# Shaping a minibinder for nucleoid-associated protein J5681_02690

The target is J5681_02690, a bacterial nucleoid-associated protein. Its site combines an exposed strand edge with a largely hydrophobic surface on the neighboring helices.

Target sequence: MNIQGLMQQAQKMQKRMAALEAEFKNETFNTEAGGGAVKVTMTGDMKITNIEFSKDLLSDDPEMLTDLFIAAVNQSIETVRKEKENRLSKLVGNKINGFPGLF

The starting binder, 71 residues long: SPPSSTISITIDENPDEDEIRITVKDGDGGDREIPATVPKVDVPEDDPEARAVQLLIIIIAVVLALRRLLQ

The two are predicted to dock like this:
């Protein structure tokens, strides 16, 4: 077992994960709820930068309106989380395939 | 004609400021902007979901206020 080689590989992986995190943090994601009635724009670090919604919603019952916005933001959070997991999974998978002796 | 009537709430967090700027635009009107500022809520950087929840609370408050003003 070559400990120096393993340490160098771990450091490379850590660097690539940090780069992925930095790039993902600034990326924007758009999601919808209520059949398109509410649209959320969220960054990869989960900052909401914009919400667009139909004026017709302002005539709705306040509890229904509140629930719709909660659902829209929850969907946005889930979308961002899943995409980050997907990109991280591809990053780790590519590293394993690039070093066939590492399993 | 029934236009696609939407309202847009834009949130601008300047890291050098202790306030969050919120702009409410009427998509049909084109020119109606209502700027407001809200104090920043300190959220740990390692809990991004908490940040989203706090912004959601602010957004709901703005929407409910709009509902009362535009009745």
């Amino acid at each position: 077992m070559n400990i120096q080689g393993l340490m160098q590989q771990a450091q490379k992986m850590q660097k690539r994960m940090a780069a992925l995190e930095a790039e993902f943090k600034n990326e924007t994601f758009n999601t919808e709820a209520g059949g398109g009635a509410v649209k959320v724009t969220m960054t990869g670090d989960m900052k909401i930068t914009n919400i667009e919604f139909s004026k017709d919603l302002l005539s709705d019952d306040p509890e229904m309106l509140t629930d719709l916005f909660i659902a829209a933001v929850n969907q946005s959070i889930e979308t961002v989380r899943k995409e980050k997991e997907n990109r991280l999974s591809k990053l780790v998978g590519n590293k394993i395939n690039g070093f066939p002796g590492l399993f | 004609s029934p236009p696609s009537s939407t309202i847009s709430i834009t949130i601008d967090e300047n890291p050098d400021e202790d306030e969050i700027r919120i702009t409410v635009k009427d998509g049909d009107g084109g020119d109606r902007e209502i700027p407001a500022t809200v104090p920043k809520v300190d959220v740990p950087e390692d809990d991004p979901e908490a940040r989203a929840v706090q912004l959601l609370i602010i957004i709901i408050a703005v929407v409910l206020a709009l509902r009362r003003l535009l009745q």

The binder's first strand pairs with the target through backbone hydrogen bonds, running along target Thr49, Ile51, Phe53 and Lys55. The binder's helix lies across target Leu58, Phe69, Ile70 and Val73. All structures and outcomes here are model predictions, and experiments might show something different.

Each mutant is compared with the working design, the best so far, which is initially the starting binder.

## Mutant 1

The model suggests that swapping Ile7 to Val and Ala52 to Phe leaves affinity far lower than before.

The shorter Val7 keeps its backbone bond to target Phe53 but no longer reaches Leu58. Binder Phe52 adds contact with target Val73, while nearby binder Pro48 and Glu49 lose their packing against target Met46. The bulky ring may unseat this end of the helix, though neither swap is tested alone.

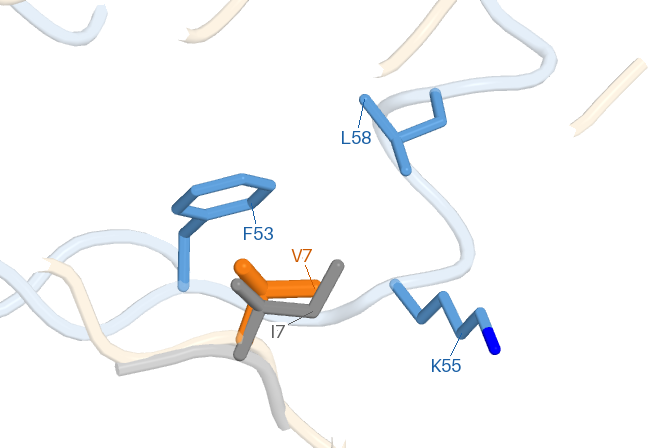
Binder Ile7 to Val, with the old side chain gray, the new one orange, and target Phe53, Lys55 and Leu58 blue. These views use one predicted model apiece and draw its polar contacts as dashes; a bond that most other predictions lack is treated as absent in the text.

## Mutant 2

For Glu45 to Leu with Leu70 to Met, predicted affinity is essentially unaltered.

Binder position 45 sits in a loop and makes no lasting contact with either side chain. At the helix's far end, Leu70 only grazes target Leu58, whereas the flexible Met70 rests against both it and Lys55. The extra contact brings no clear gain, so neither swap is kept.

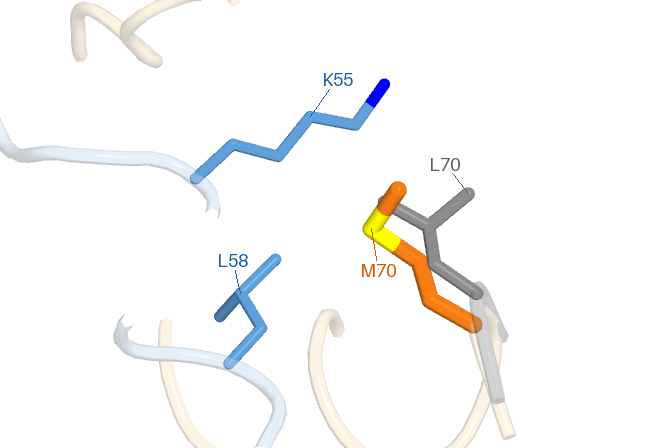
Binder Leu70 to Met beside target Lys55 and Leu58.

## Mutant 3

I'd call Ile7 to Val with Ile11 to Val a predicted winner for binding the target.

Both valines preserve the strand's backbone bonds, although Val7 gives up target Leu58 and Val11 gives up target Ile48. Between them, binder Ile9 now meets target Ile51 and Phe69, and binder Ile60 also reaches Phe69. Trimming the flanking side chains may let the center settle closer. This mutant becomes the working design.

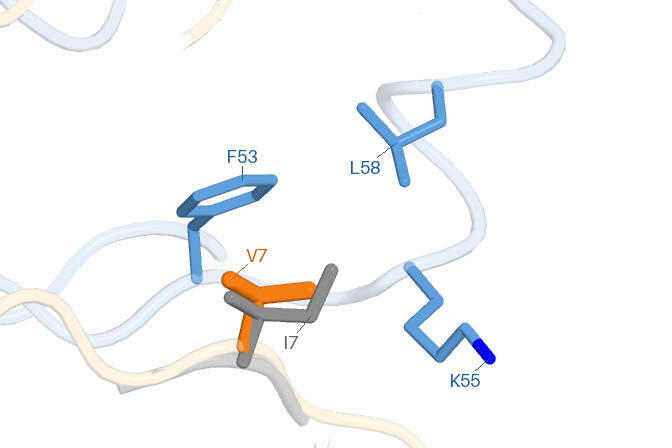
Binder Ile7 to Val near target Phe53, Lys55 and Leu58.

## Mutant 4

Swapping Thr10 to Val and Val63 to Leu leaves modelled affinity about where it was.

Valine lacks the hydroxyl of binder Thr10, and the hydrogen bond to target Asn50 disappears. On the helix, Leu63 still touches target Phe53 and Phe69 but loses Leu65. Those lost contacts appear dispensable in this combination, and the working design stands.

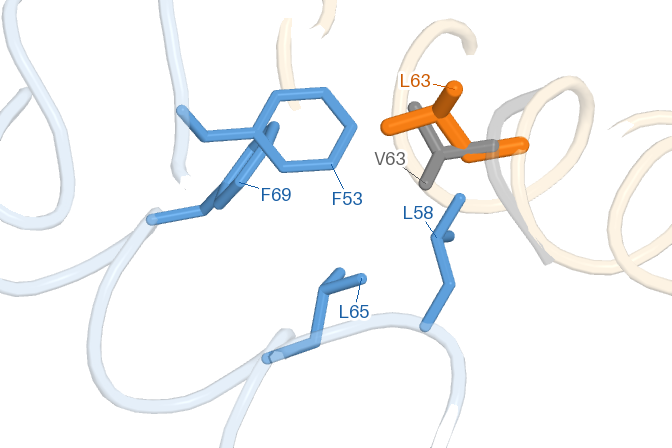
Binder Val63 to Leu among target Phe53, Leu58, Leu65 and Phe69.

## Mutant 5

With Leu56 to Asn and Arg67 to Lys, predicted affinity is severely compromised.

Binder Leu56 nestles against target Phe69, Ile70 and Val73, but polar Asn56 finds no stable contact on that greasy patch. Lys67 keeps touching target Pro62 yet loses arginine's hydrogen bonds to the backbone of target Leu58 and Asp60. The binder shifts position, plausibly because its helix loosens in both places.

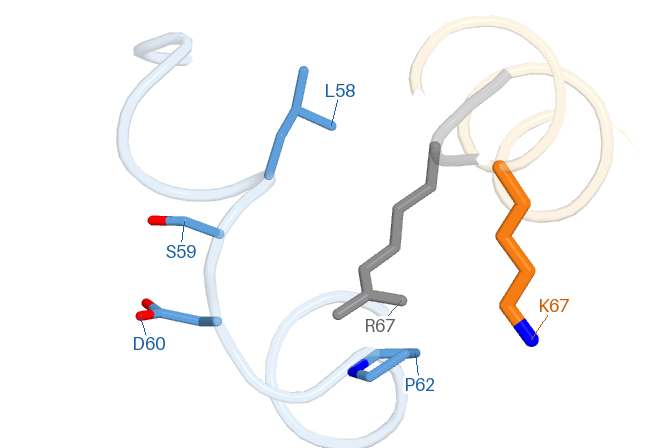
Binder Arg67 to Lys beside target Leu58, Ser59, Asp60 and Pro62.

## Mutant 6

I'd call Val7 to Gln with Pro48 to Gln a heavy loser for predicted binding.

Gln7 retains valine's contacts with target Phe53 and Lys55, and binder Gln48 touches target Asp45 as well as Met46. Binder Leu70 and Gln71 do let go of target Leu58, but the contacts hardly explain so large a drop. Losing proline's rigidity at the start of the helix is one possible cause.

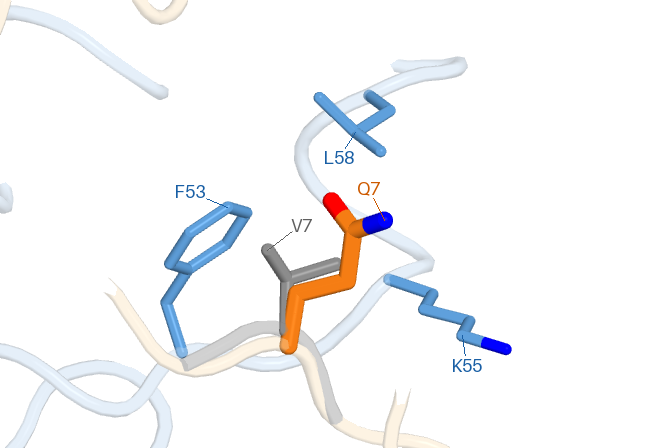
Binder Val7 to Gln near target Phe53, Lys55 and Leu58.

## Mutant 7

The model suggests that Ser5 to Gly with Leu64 to Met leaves affinity higher than before.

Gly5, in the loop leading into the first strand, keeps the backbone bond to target Lys55. On the helix, Met64 settles against target Pro62, which leucine only brushes. Glycine's backbone freedom may ease the strand's approach, methionine's reach may improve the fit, or both. These swaps join the two valines in the working design.

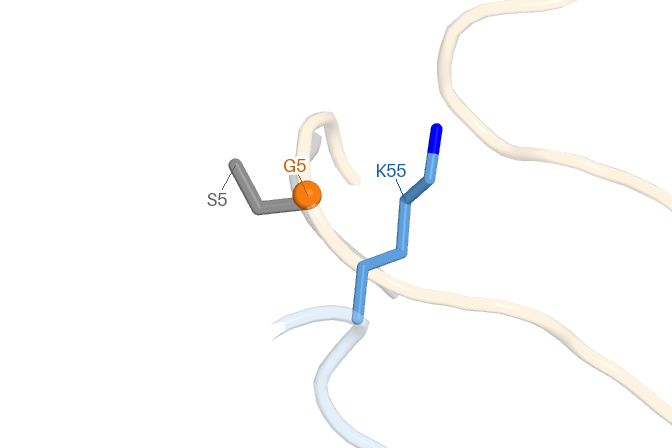
Binder Ser5 to Gly beside target Lys55.

## Mutant 8

For Val7 to Ile with Leu55 to Gln, computed affinity is about unaltered.

Ile7 makes the same contacts as valine. Binder Leu55 only skims target Ile48, whereas Gln55 lies against target Lys47 and Ile48 and hydrogen bonds to the latter's backbone. Meanwhile binder Ile60 loses target Thr66 and Phe69, perhaps cancelling the gain. Neither swap is kept.

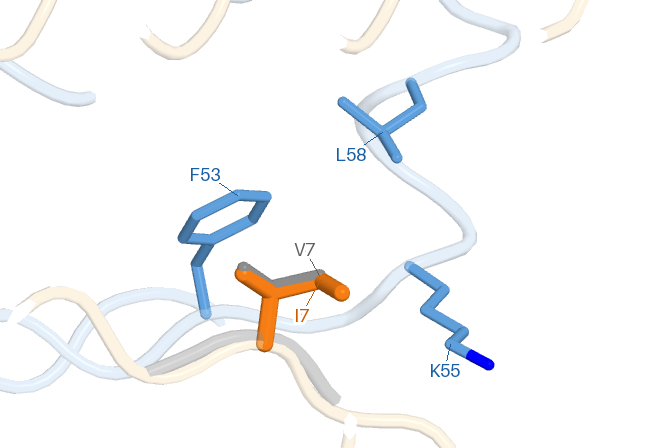
Binder Val7 to Ile near target Phe53, Lys55 and Leu58.

## Mutant 9

I'd call Gly5 to Asn with Thr6 to Glu a predicted loser for binding.

Asn5 retains the backbone bond to target Lys55. Binder Thr6 rests against target Glu52, so a glutamate here puts negative charges side by side, even as it forms a salt bridge with target Lys39. That repulsion, or the loss of glycine's flexibility, may outweigh the new bridge.

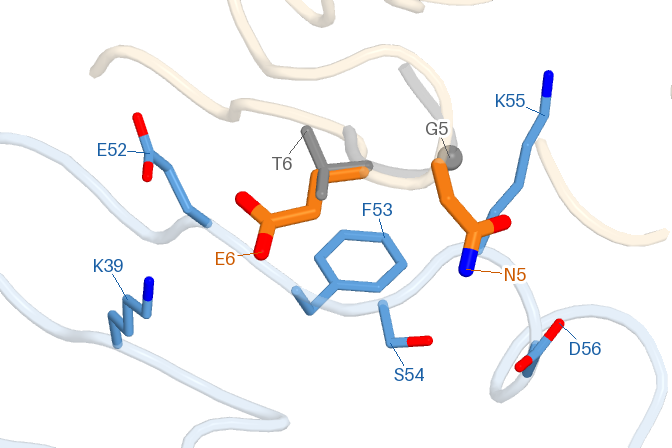
Binder Gly5 to Asn and Thr6 to Glu near target Lys39, Glu52, Phe53 and Lys55.

## Mutant 10

Returning Gly5 to Ser and Val11 to Ile leaves modelled affinity far lower than before.

Both positions keep their backbone bonds, and Ile11 even regains target Ile48, although binder Leu70 loses a hydrogen bond to target Lys55. These contacts do not account for the size of the fall. Small residues may simply fit better at the strand's ends, but the two effects cannot be separated.

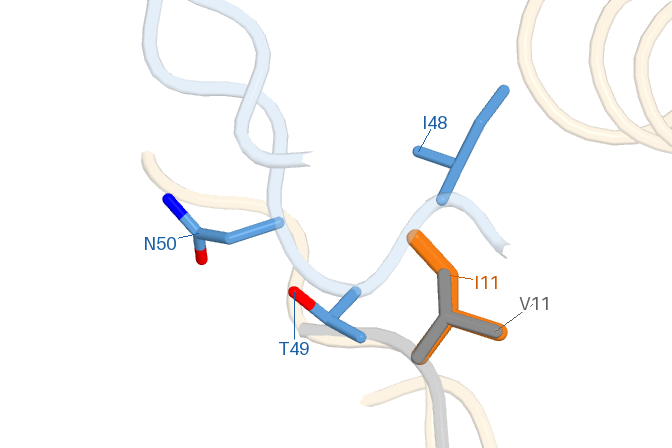
Binder Val11 to Ile beside target Ile48, Thr49 and Asn50.

## Mutant 11

With Ser8 to Leu and Thr10 to Phe, expected affinity is practically unaltered.

Both original strand residues hydrogen bond to target Asn50. Their hydrophobic replacements lean on it instead, and Leu8 also reaches target Glu52. This face of the strand seems to accept either kind of chemistry. The working design keeps its serine and threonine.

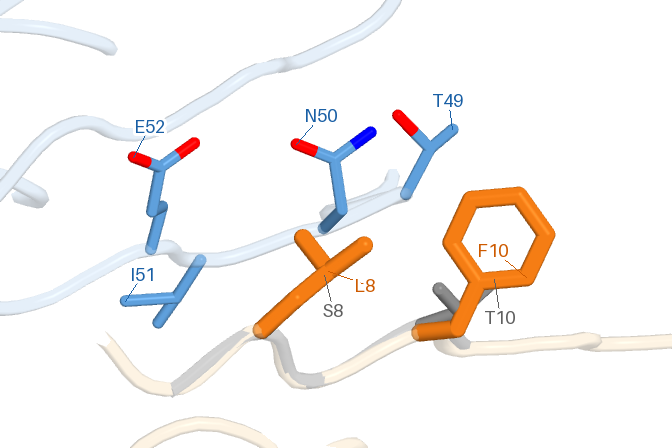
Binder Ser8 to Leu and Thr10 to Phe along target Thr49, Asn50, Ile51 and Glu52.

## Mutant 12

I'd call Val7 to Glu with Ile9 to Leu neutral for predicted binding.

Glu7 holds the strand pairing and touches target Leu58 as well as Phe53 and Lys55, possibly using the hydrocarbon part of its side chain. Leu9 moves its packing from target Phe53 to Ile51, remaining a hydrophobic residue in hydrophobic surroundings. Neither swap is carried forward.

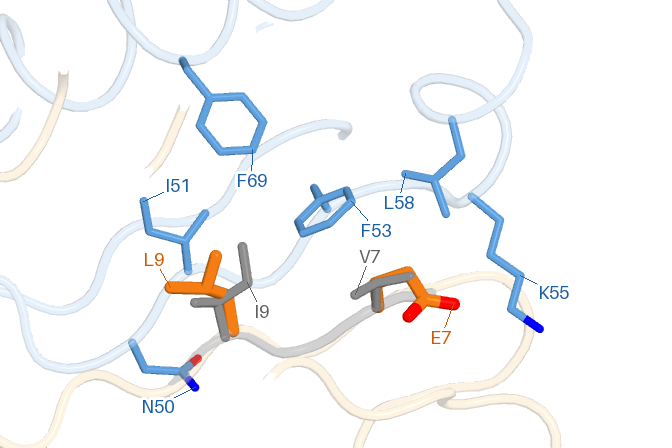
Binder Val7 to Glu and Ile9 to Leu near target Ile51, Phe53, Lys55 and Leu58.

## Mutant 13

The model suggests that Ala36 to Lys with Leu56 to Val leaves affinity roughly where it was.

Binder position 36, on the third strand, has no persistent target contact before or after. Val56 loses target Ile70 but holds Phe69 and Val73. Set beside the earlier asparagine, this suggests that hydrophobic character matters more here than length. The working design is unchanged.

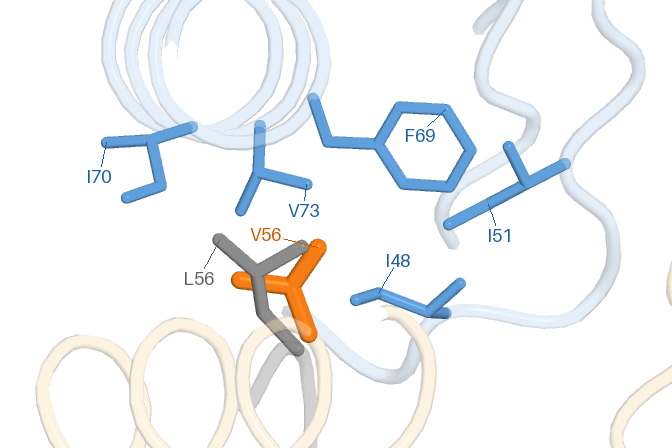
Binder Leu56 to Val facing target Phe69, Ile70 and Val73.

## Mutant 14

For Val7 to Ile with Leu55 to Ile, predicted affinity is again about unaltered.

Ile7 matches valine's contacts with target Phe53 and Lys55. Binder Ile55 sits more fully against target Ile48 than leucine does, while binder Ile60 loses target Thr66. As in the mutant with glutamine at binder position 55, closer contact brings no net benefit, and the swaps are dropped.

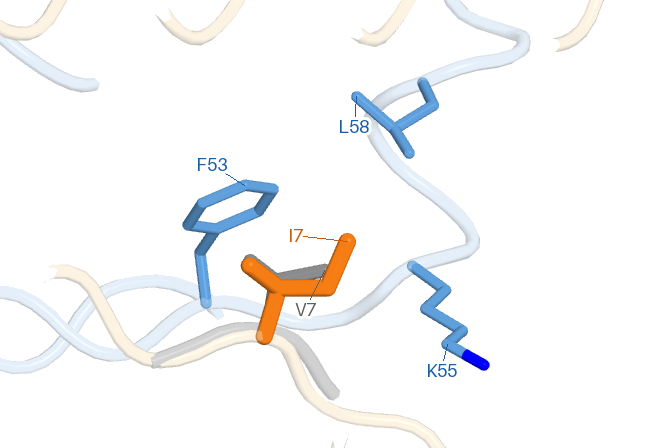
Binder Val7 to Ile beside target Phe53, Lys55 and Leu58.

## Mutant 15

I'd call Ile9 to Asn with Ile60 to Phe a predicted loser by a wide margin.

The model cannot place this binder reliably, so its new contacts are unknown. In the working design, Ile9 touches target Phe53, and Ile60 touches target Thr66 and Phe69. Burying a polar amide at the first position could be costly, and a large ring could crowd the second.

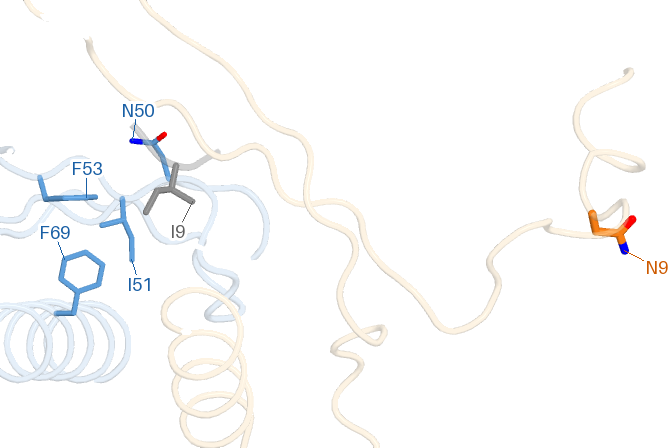
Binder Ile9 to Asn, overlaid on the working design's pose, with target Asn50, Ile51, Phe53 and Phe69.

## Mutant 16

Swapping Ile9 to Ser and Glu49 to Met leaves computed affinity far lower than before.

Again, no dependable arrangement of the complex emerges. Small, polar serine is probably a poor substitute for isoleucine against target Phe53. Uncharged methionine also cannot reproduce the salt bridge from binder Glu49 to target Arg81. Either could matter, though both mutants with a polar residue at position 9 fare badly.

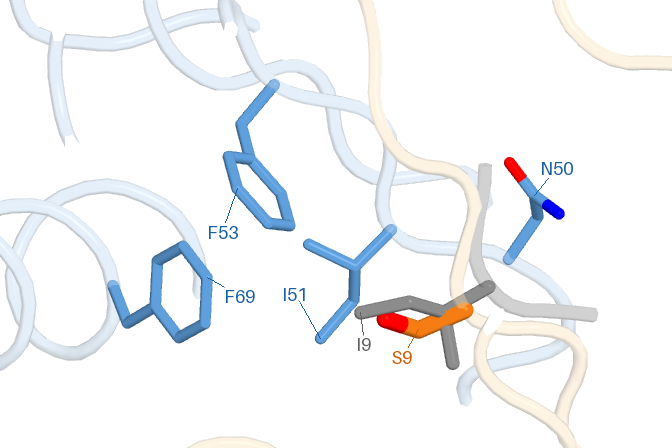
Binder Ile9 to Ser with target Asn50, Ile51, Phe53 and Phe69.

## Mutant 17

With Asp26 to Pro and Ile60 to Thr, predicted affinity is badly compromised.

Proline removes the salt bridge from binder Asp26 to target Lys55 and may distort the second strand. Nearby binder Asp28 loses its bridge to that lysine too. The smaller, more polar Thr60 scarcely reaches target Thr66 and Phe69, where isoleucine sits snugly. Lost charge pairing and lost packing could both contribute.

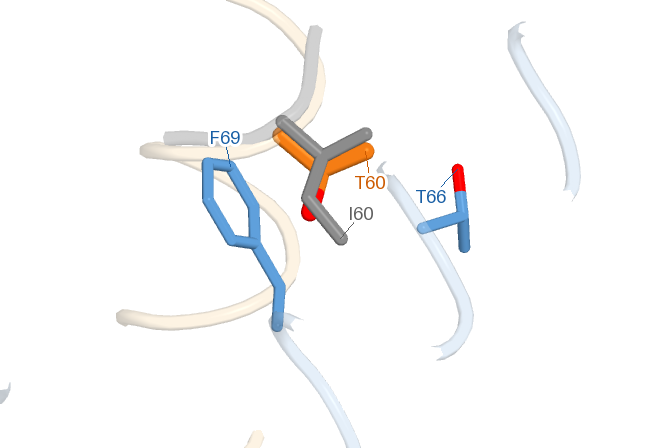
Binder Ile60 to Thr beside target Thr66 and Phe69.

## What this target wants from a binder

The best design overall is mutant 7, which carries Ser5 to Gly, Ile7 to Val, Ile11 to Val and Leu64 to Met. It is predicted to bind far better than the starting binder, and its interface is modelled with confidence.

Final sequence: SPPSGTVSITVDENPDEDEIRITVKDGDGGDREIPATVPKVDVPEDDPEARAVQLLIIIIAVVMALRRLLQ

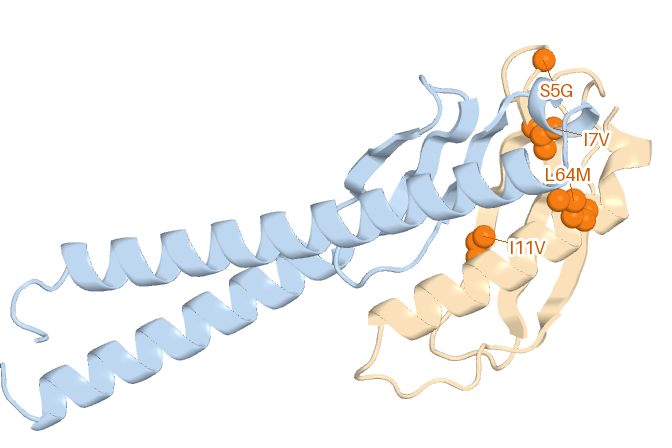
The final complex, with the target pale blue, the binder pale orange and side chains that differ from the start as orange spheres.

The predictions favor a strand that pairs with the target's edge from Thr49 to Lys55, backed by a hydrophobic helix face over target Phe69. Because the swaps come in pairs, preferences at single positions remain inferences.

On the binder strand, the favored pattern is glycine at the entry position 5, a compact valine at 11, and isoleucine or leucine at 9. Position 7 can accommodate valine, isoleucine or glutamate, and positions 8 and 10 accept both polar and hydrophobic side chains.

On the binder helix, the predictions favor aliphatic residues: leucine or valine at 56 and 63, isoleucine at 60, and methionine at 64 against target Pro62. Around that core, the best design keeps Asp26 and Asp28 paired with target Lys55, Glu49 with target Arg81, Pro48 against target Met46, and Arg67 against target Leu58.

The predictions argue against polar residues at binder positions 9, 56 and 60, bulky rings at 52 and 60, proline at 26, and a negative charge at 6 beside target Glu52. Added contacts alone are a poor guide, since several mutants gain them with no improvement in predicted binding.